# Mutating a minibinder against a bacterial N6 adenine-specific DNA methyltransferase N-terminal domain-containing protein

Target, N6 adenine-specific DNA methyltransferase N-terminal domain-containing protein: MAKEQNGNFEAQLFKAADKLRKNIDAAEYKNVVLGLIFLKYISDSFQELYDQLANKAFSPYDDPEDRDEYTAKNVFFVPQQARWNHLQARAKLPTIGIELDQAMDAIEKENPQLKNVLPKVF
Starting minibinder, the first parent: NNKKKKKFSGGDTEEEVFERIDELADEYGEEFGFPSAFVDFLRDHLKRKAREEGLSKEDIERIALREIPKLYIEWRKEQ

All structures and binding effects below are computed estimates, and only experiments could confirm them.

1. The first mutant carried Phe32Asp + Arg66Lys. In the parent, binder Phe32, on the first interface helix, lay against target Lys30 and Leu34. Binder Arg66, on the third helix, covered target Phe9. Predicted affinity fell sharply relative to the parent, so the starting design stayed the parent. Neither Asp32 nor Lys66 could be placed dependably against the target, so no new contacts can be described. A likely contributor is that Asp32 swapped a large aromatic ring for a short, charged group beside target Leu34. Lys66 kept the positive charge, but the pair was made together and the loss cannot be divided between them.

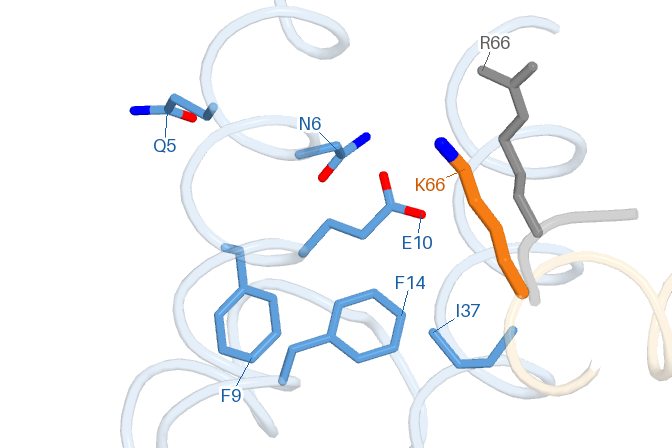
Arg66Lys in close-up, with the old side chain in gray, the new one in orange and target residues, including Asn6, Phe9 and Glu10, in blue. Here and below, any dashes link polar atoms that lie close in one sampled model; the text goes by what most predictions agree on, which may be fewer bonds.

2. The next mutant combined Glu31Met + Lys77Leu. Binder Glu31, near the end of the first helix, only grazed target Lys30 and Asn31. Binder Lys77, near the C-terminal end of the third helix, had a marginal contact with target Phe76. Predicted affinity rose relative to the parent, and this double mutant became the new parent. Met31 still brushed target Lys30 but no longer reached Asn31, while Leu77 shifted to light contacts with target Gln113 and Val117. Leu77 may suit the nonpolar side chain of Val117 better than a charged lysine did, though the pairing leaves each mutation's share unknown.

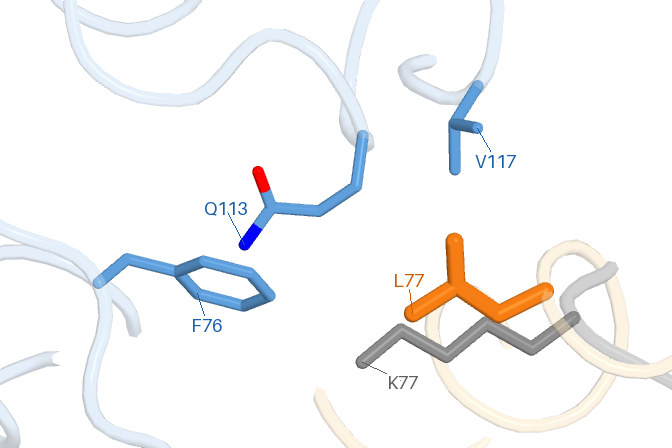
Lys77Leu in close-up, with target Phe76, Gln113 and Val117 drawn.

3. Pro69Asn was made alone. Binder Pro69 sat midway along the third helix, against target Ile37, Phe38 and Tyr41. The modelled interaction became much weaker than the parent's, and the parent was kept. The model gave no reliable position for Asn69 at the interface. A plausible reason is that asparagine brought a polar amide to a surface made largely of nonpolar and aromatic side chains.

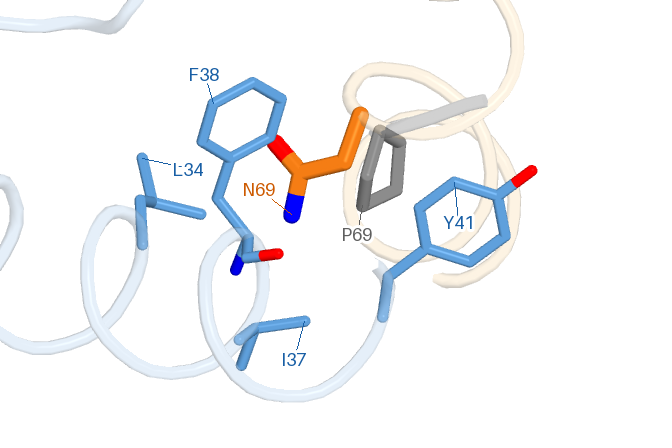
Pro69Asn in close-up, with target Leu34, Ile37, Phe38 and Tyr41 drawn.

4. This mutant joined Tyr72Asn + Leu77Lys, the second restoring the starting residue at 77. Binder Tyr72, on the third helix, touched target Phe38 and Pro119; binder Leu77 lightly met target Gln113 and Val117. Predicted affinity dropped a long way below the parent's, and the mutant was not carried forward. Asn72 held on to target Phe38 but lost Pro119, and Lys77 swung back to a faint contact with target Phe76. Nearby, binder Ile73 exchanged target Leu118 for Leu114. The smaller, non-aromatic Asn72 probably covered less nonpolar surface, but Lys77 may also have contributed.

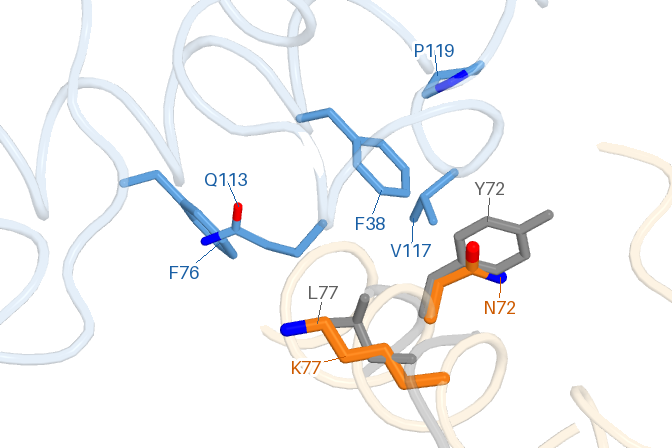
Tyr72Asn + Leu77Lys in close-up, with target Phe38, Phe76, Gln113, Val117 and Pro119 drawn.

5. Phe34Val + Pro69Ile came next. Binder Phe34, in the loop after the first helix, rested on target Leu34, and binder Pro69 covered target Ile37, Phe38 and Tyr41. The modelled interaction was far weaker than in the parent, which remained in place. Neither Val34 nor Ile69 had a trustworthy position. Both new residues are nonpolar, so lost hydrophobic character alone is a poor explanation. The bulkier, branched Ile69 may have fitted badly, but the double mutant cannot show which change mattered.

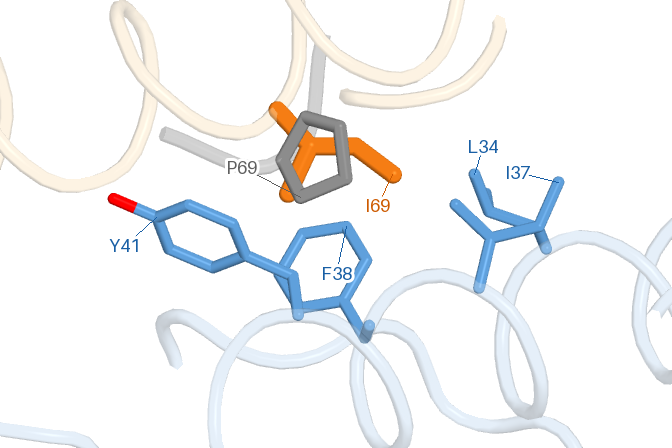
Pro69Ile in close-up, with target Leu34, Ile37, Phe38 and Tyr41 drawn.

6. The pair Phe32Met + Phe34Tyr was then tried. In the current parent, binder Phe32 lay against target Val33 and Leu34, while binder Phe34 also touched target Leu34. Relative to the parent, predicted affinity fell heavily; the parent was retained. Confidence in the placement of both Met32 and Tyr34 was lost. Met32 remained hydrophobic but gave up the aromatic ring, and Tyr34 kept a ring but added a polar hydroxyl. Either change could have disturbed this nonpolar contact area, and nothing here separates them.

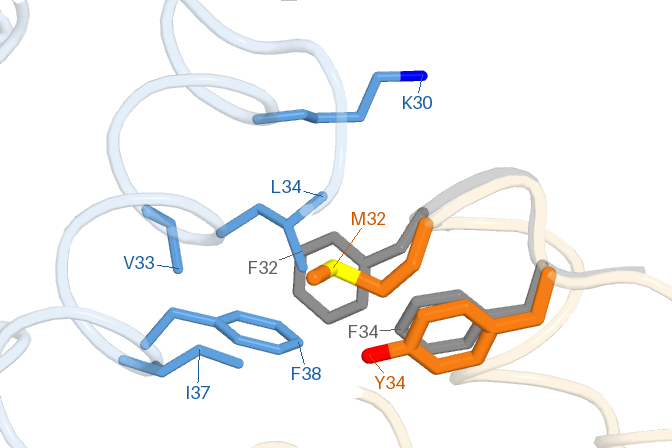
Phe32Met + Phe34Tyr in close-up, laid onto the earlier design's pose, with target Lys30, Val33, Leu34, Ile37 and Phe38 drawn.

7. Pro69Tyr was a single mutation. It replaced the binder proline that contacted target Ile37, Phe38 and Tyr41. The result was a much weaker modelled interaction than the parent's, and Pro69 was kept. Tyr69 could not be positioned confidently. Its aromatic ring might have been expected to suit target Phe38 and Tyr41, so the likelier difficulty is size: tyrosine is much larger than proline.

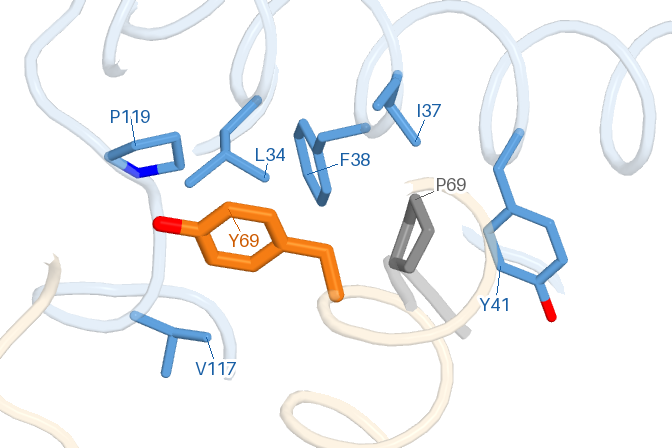
Pro69Tyr in close-up, with target residues including Ile37, Phe38, Tyr41 and Pro119 drawn.

8. Asn1Ser changed the first residue of the binder, in a flexible-looking stretch of loop. Asn1 had no lasting contact with the target. Predicted affinity stayed level with the parent's, and the parent was left unchanged. Ser1 made no lasting contact either. Exchanging one small polar residue for another away from the interface probably gave the target nothing new to respond to.

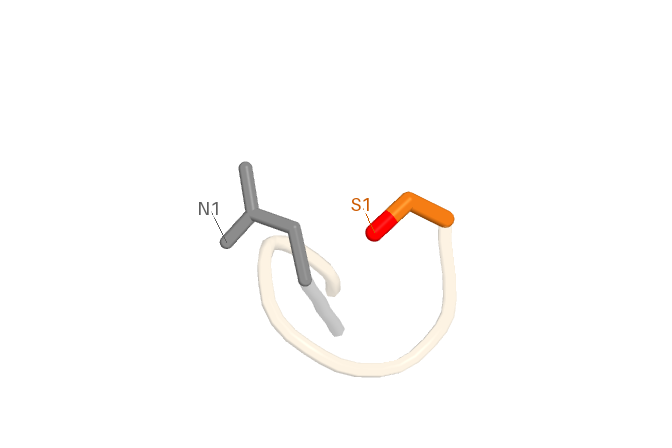
Asn1Ser in close-up, with the old binder laid onto the new pose and no target residue near enough to be drawn.

9. Lys70Arg altered the third helix, where binder Lys70 lay along target Tyr41. The modelled interaction was about as strong as the parent's, so Lys70 stayed. Arg70 kept the contact with target Tyr41. Both residues are long and positively charged, which probably explains why the exchange made so little difference.

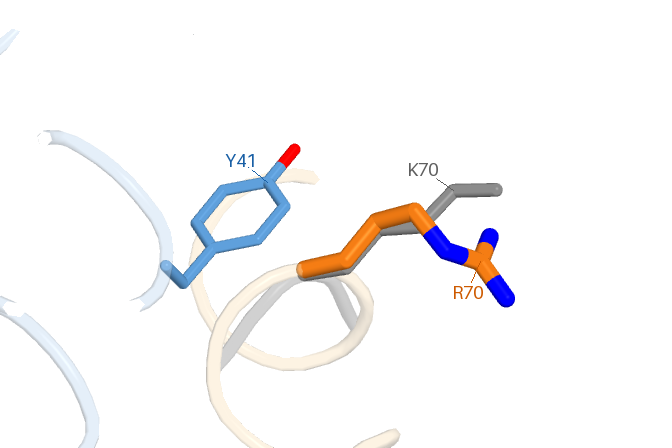
Lys70Arg in close-up, with target Tyr41 drawn.

10. Leu65Phe put a larger side chain on the third helix. Binder Leu65 touched target Ile37 in the parent. Predicted affinity was essentially unchanged from the parent's, and the mutation was not adopted. Phe65 still met target Ile37 and also reached Glu10 and Val33, while binder Phe32 gave up its contact with target Val33. The added reach of Phe65 may have been offset by that loss, leaving little net effect.

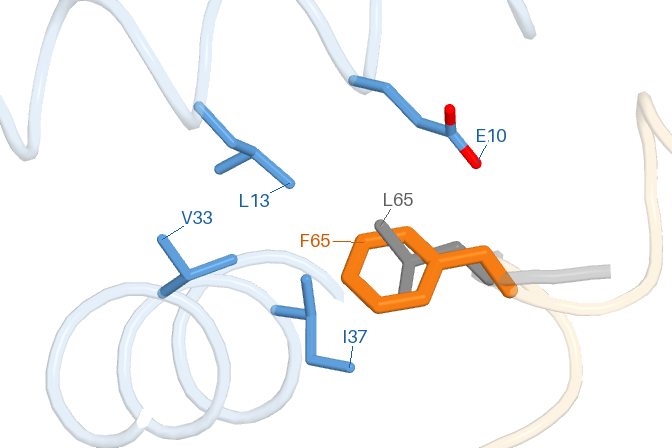
Leu65Phe in close-up, with target Glu10, Leu13, Val33 and Ile37 drawn.

11. Ile68Tyr was made one position before Pro69. Binder Ile68 had only a slight contact with target Ile37. The mutant's predicted affinity was far below the parent's, and Ile68 was retained. Tyr68 had no dependable placement. The small original contact does not explain so large a loss; the extra bulk and polar hydroxyl of tyrosine may have been hard to accommodate, but that remains a guess.

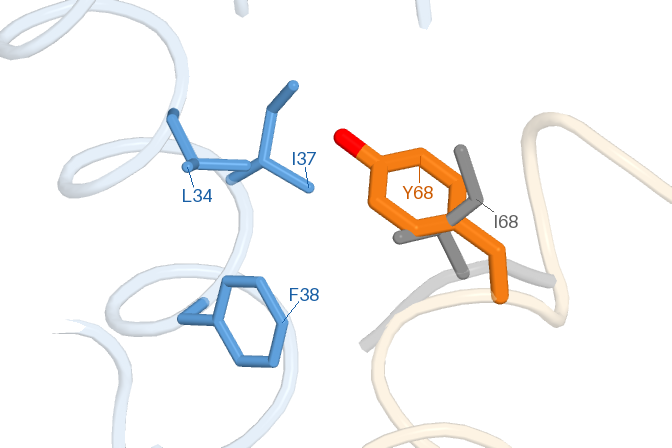
Ile68Tyr in close-up, with target Leu34, Ile37 and Phe38 drawn.

12. Pro69Lys returned to the binder position facing target Ile37, Phe38 and Tyr41. Compared with the parent, the modelled interaction weakened greatly, and the proline was kept once more. Lys69 was not placed with confidence. Lysine is both longer than proline and positively charged, two properties that probably sit poorly against this mostly nonpolar patch.

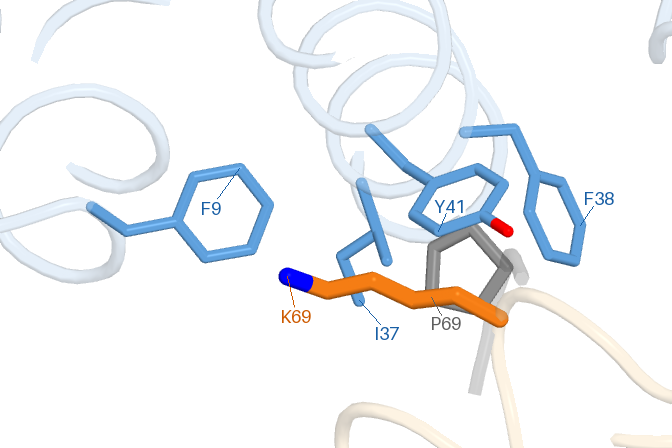
Pro69Lys in close-up, with target Phe9, Ile37, Phe38 and Tyr41 drawn.

13. Leu77Met was tested alone. Binder Leu77 made light contacts with target Gln113 and Val117. Predicted affinity held steady against the parent, which was not replaced. Met77 settled more fully against the same two target residues, and binder Ile73 gained a contact with target Val117. The two side chains are similar in size and both hydrophobic, a likely reason they performed alike; the extra contacts brought no visible gain.

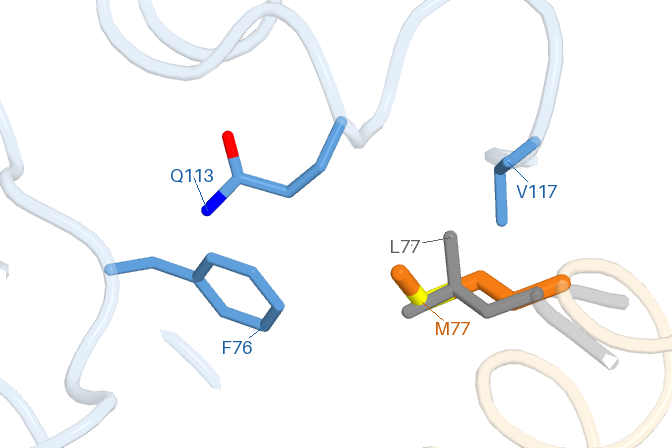
Leu77Met in close-up, with target Phe76, Gln113 and Val117 drawn.

14. Ala64Met introduced a longer side chain on the third helix, at a binder position with no lasting target contact. Predicted affinity rose above the parent's, and the mutant, with Met64 added to the earlier Met31 and Leu77, became the new parent. Met64 itself still made no lasting contact with the target, and binder Phe32 no longer touched target Val33. The contacts therefore do not explain the improvement. An effect within the binder is possible, but was not shown.

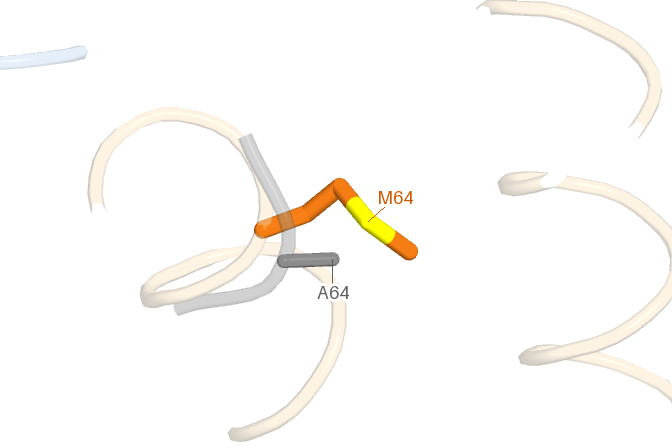
Ala64Met in close-up, with no target residue near enough to be drawn.

15. Tyr72Glu + Leu77Gln changed two binder residues on the third helix. Tyr72 lay against target Phe38 and Pro119, and Leu77 lightly touched target Phe76, Gln113 and Val117. The modelled interaction was very much weaker than the parent's, and both original residues were kept. Neither Glu72 nor Gln77 had a reliable position. Replacing an aromatic residue with a charged one, and a hydrophobic residue with a polar one, probably suited these nonpolar surroundings poorly, but the two effects cannot be separated.

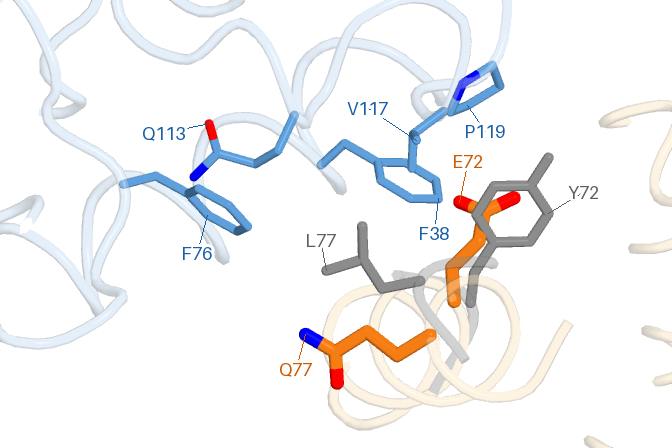
Tyr72Glu + Leu77Gln in close-up, laid onto the earlier design's pose, with target Phe38, Phe76, Gln113, Val117 and Pro119 drawn.

16. Leu65Asp was a single mutation. In this parent, binder Leu65 contacted target Glu10, Phe14 and Ile37. Predicted affinity collapsed relative to the parent, so Leu65 remained. Asp65 kept no lasting target contact, and the disturbance spread: binder Met31 and Phe32 both lost target Lys30, and binder Arg66 lost target Phe9. The negative charge of aspartate probably suited neither the nonpolar side chains of target Phe14 and Ile37 nor the like charge of target Glu10.

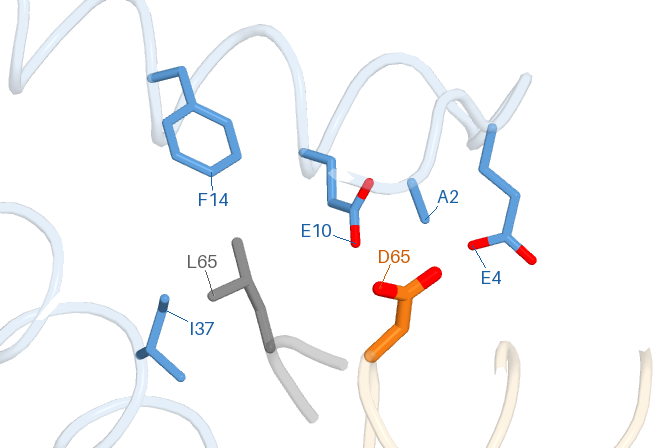
Leu65Asp in close-up, with target residues including Glu4, Glu10, Phe14 and Ile37 drawn.

17. Pro69Ala again changed the residue lying against target Ile37, Phe38 and Tyr41. The modelled interaction became stronger than the parent's, and the mutant was carried forward as the new parent. Ala69 touched the same three target residues as proline had, so the contacts alone do not account for the gain. Alanine is small, nonpolar and generally more at ease within a helix than proline, which may have helped. Since the other replacements also removed the proline, its removal alone cannot be the explanation.

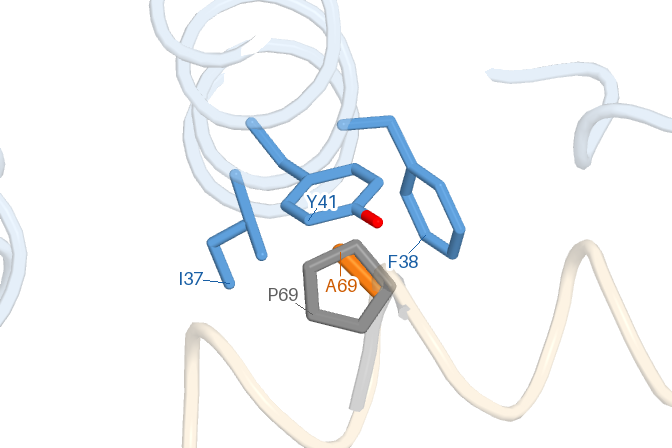
Pro69Ala in close-up, with target Ile37, Phe38 and Tyr41 drawn.

18. Phe34Leu was made in the loop, where binder Phe34 rested on target Leu34. Predicted affinity was about the same as the parent's, and Phe34 stayed. Leu34 of the binder no longer held a lasting contact with Leu34 of the target. The model therefore seemed to depend little on that one contact, at least when the replacement was also hydrophobic.

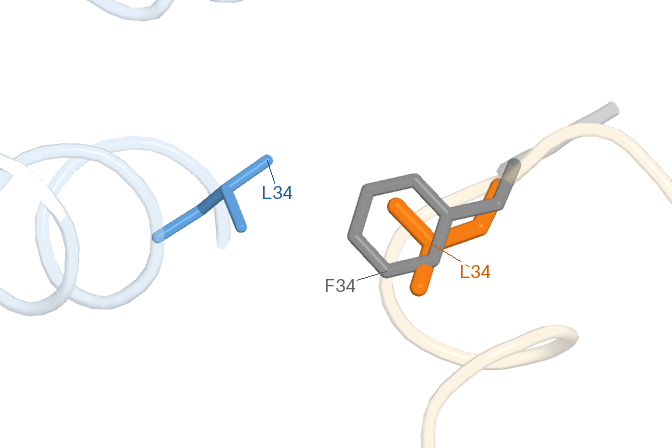
Phe34Leu in close-up, with target Leu34 drawn.

19. Glu61Leu + Ile73Val paired two changes on the third helix. Binder Glu61 only skimmed target Glu10, whereas binder Ile73 touched target Phe38, Tyr41, Ile42, Phe76 and Leu118. Predicted affinity fell far below the parent's, and the parent was kept. Leu61 had the same slight contact as before. Val73 kept Phe38, Tyr41 and Phe76 but lost Ile42 and Leu118; elsewhere, binder Phe34 lost target Leu34 and binder Arg66 lost target Tyr41. The shorter valine probably filled the nonpolar surroundings less well, though a contribution from Leu61 cannot be excluded.

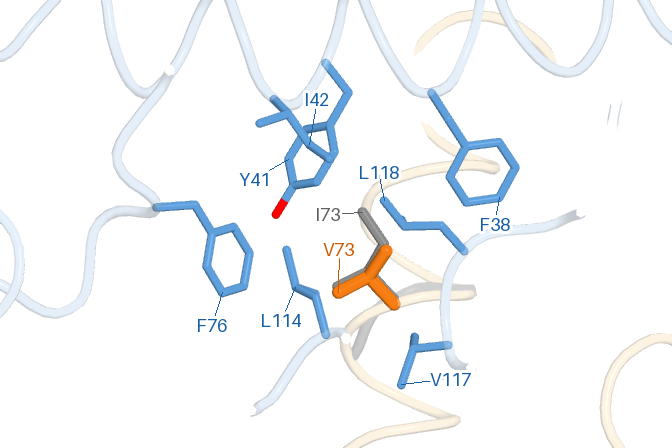
Ile73Val in close-up, with target residues including Phe38, Tyr41, Ile42, Phe76 and Leu118 drawn.

The best design overall was the Pro69Ala mutant, which also carried Glu31Met, Ala64Met and Lys77Leu. Its predicted affinity was far above that of the starting design, and its modelled interface was confident.

Final minibinder: NNKKKKKFSGGDTEEEVFERIDELADEYGEMFGFPSAFVDFLRDHLKRKAREEGLSKEDIERIMLREIAKLYIEWRLEQ

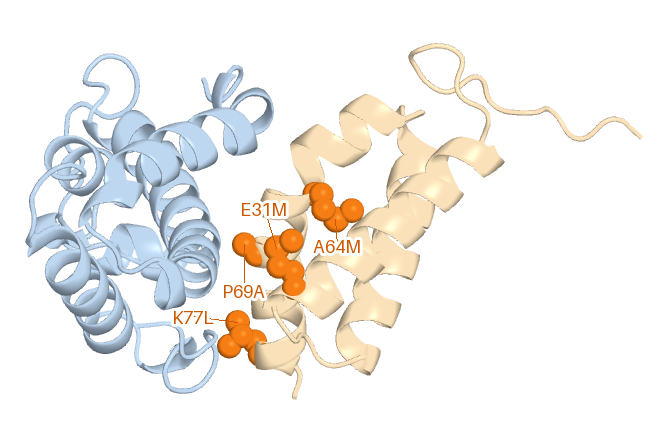
The whole final complex, with the target in pale blue, the binder in pale orange and the side chains that differ from the start shown as orange spheres.

**What this target wants from a binder**

The predictions favor a third helix that presents a mostly hydrophobic face to the target. At its center, position 69 calls for a small, nonpolar side chain against target Ile37, Phe38 and Tyr41. Alanine did better than proline, while asparagine, tyrosine and lysine each did much worse alone. Isoleucine also appeared in a much weaker mutant, but only together with a change at 34.

Position 65 favors a hydrophobic residue near target Phe14 and Ile37: leucine and phenylalanine were about equal, and aspartate was strongly unfavorable. At 73, isoleucine reaches several nonpolar and aromatic target residues and is best kept, although the case against valine is clouded by the change at 61. Tyrosine is the safer choice at 72, beside target Phe38 and Pro119; both mutants that replaced it with a polar or charged residue were much weaker, but each also changed 77. At 77 itself, leucine and methionine served equally well, and a hydrophobic residue there is a reasonable preference rather than a proven need.

On the first helix, the predictions favor keeping Phe32 near target Lys30 and Leu34, with the caution that it was never changed alone. Phe34 in the following loop looks more replaceable, since leucine was tolerated.

Positive charge has a place around this hydrophobic center. Lysine and arginine were interchangeable at 70, beside target Tyr41. In the final model, binder Arg66 hydrogen-bonds to target Asn6 and also lies against Phe9 and Tyr41, while the side chain of binder Arg76 hydrogen-bonds to the backbone of target Asn116 and Val117. Both are sensible to keep, but Arg66 was changed only alongside Phe32, and Arg76 was never tested.

The main things to avoid are a negative charge at 65 and bulky or polar side chains at 69. Tyrosine at 68 is also disfavored, despite that position's slight contact with the target. Finally, methionine at 64 improved the prediction without touching the target, a reminder that direct contacts do not explain every gain.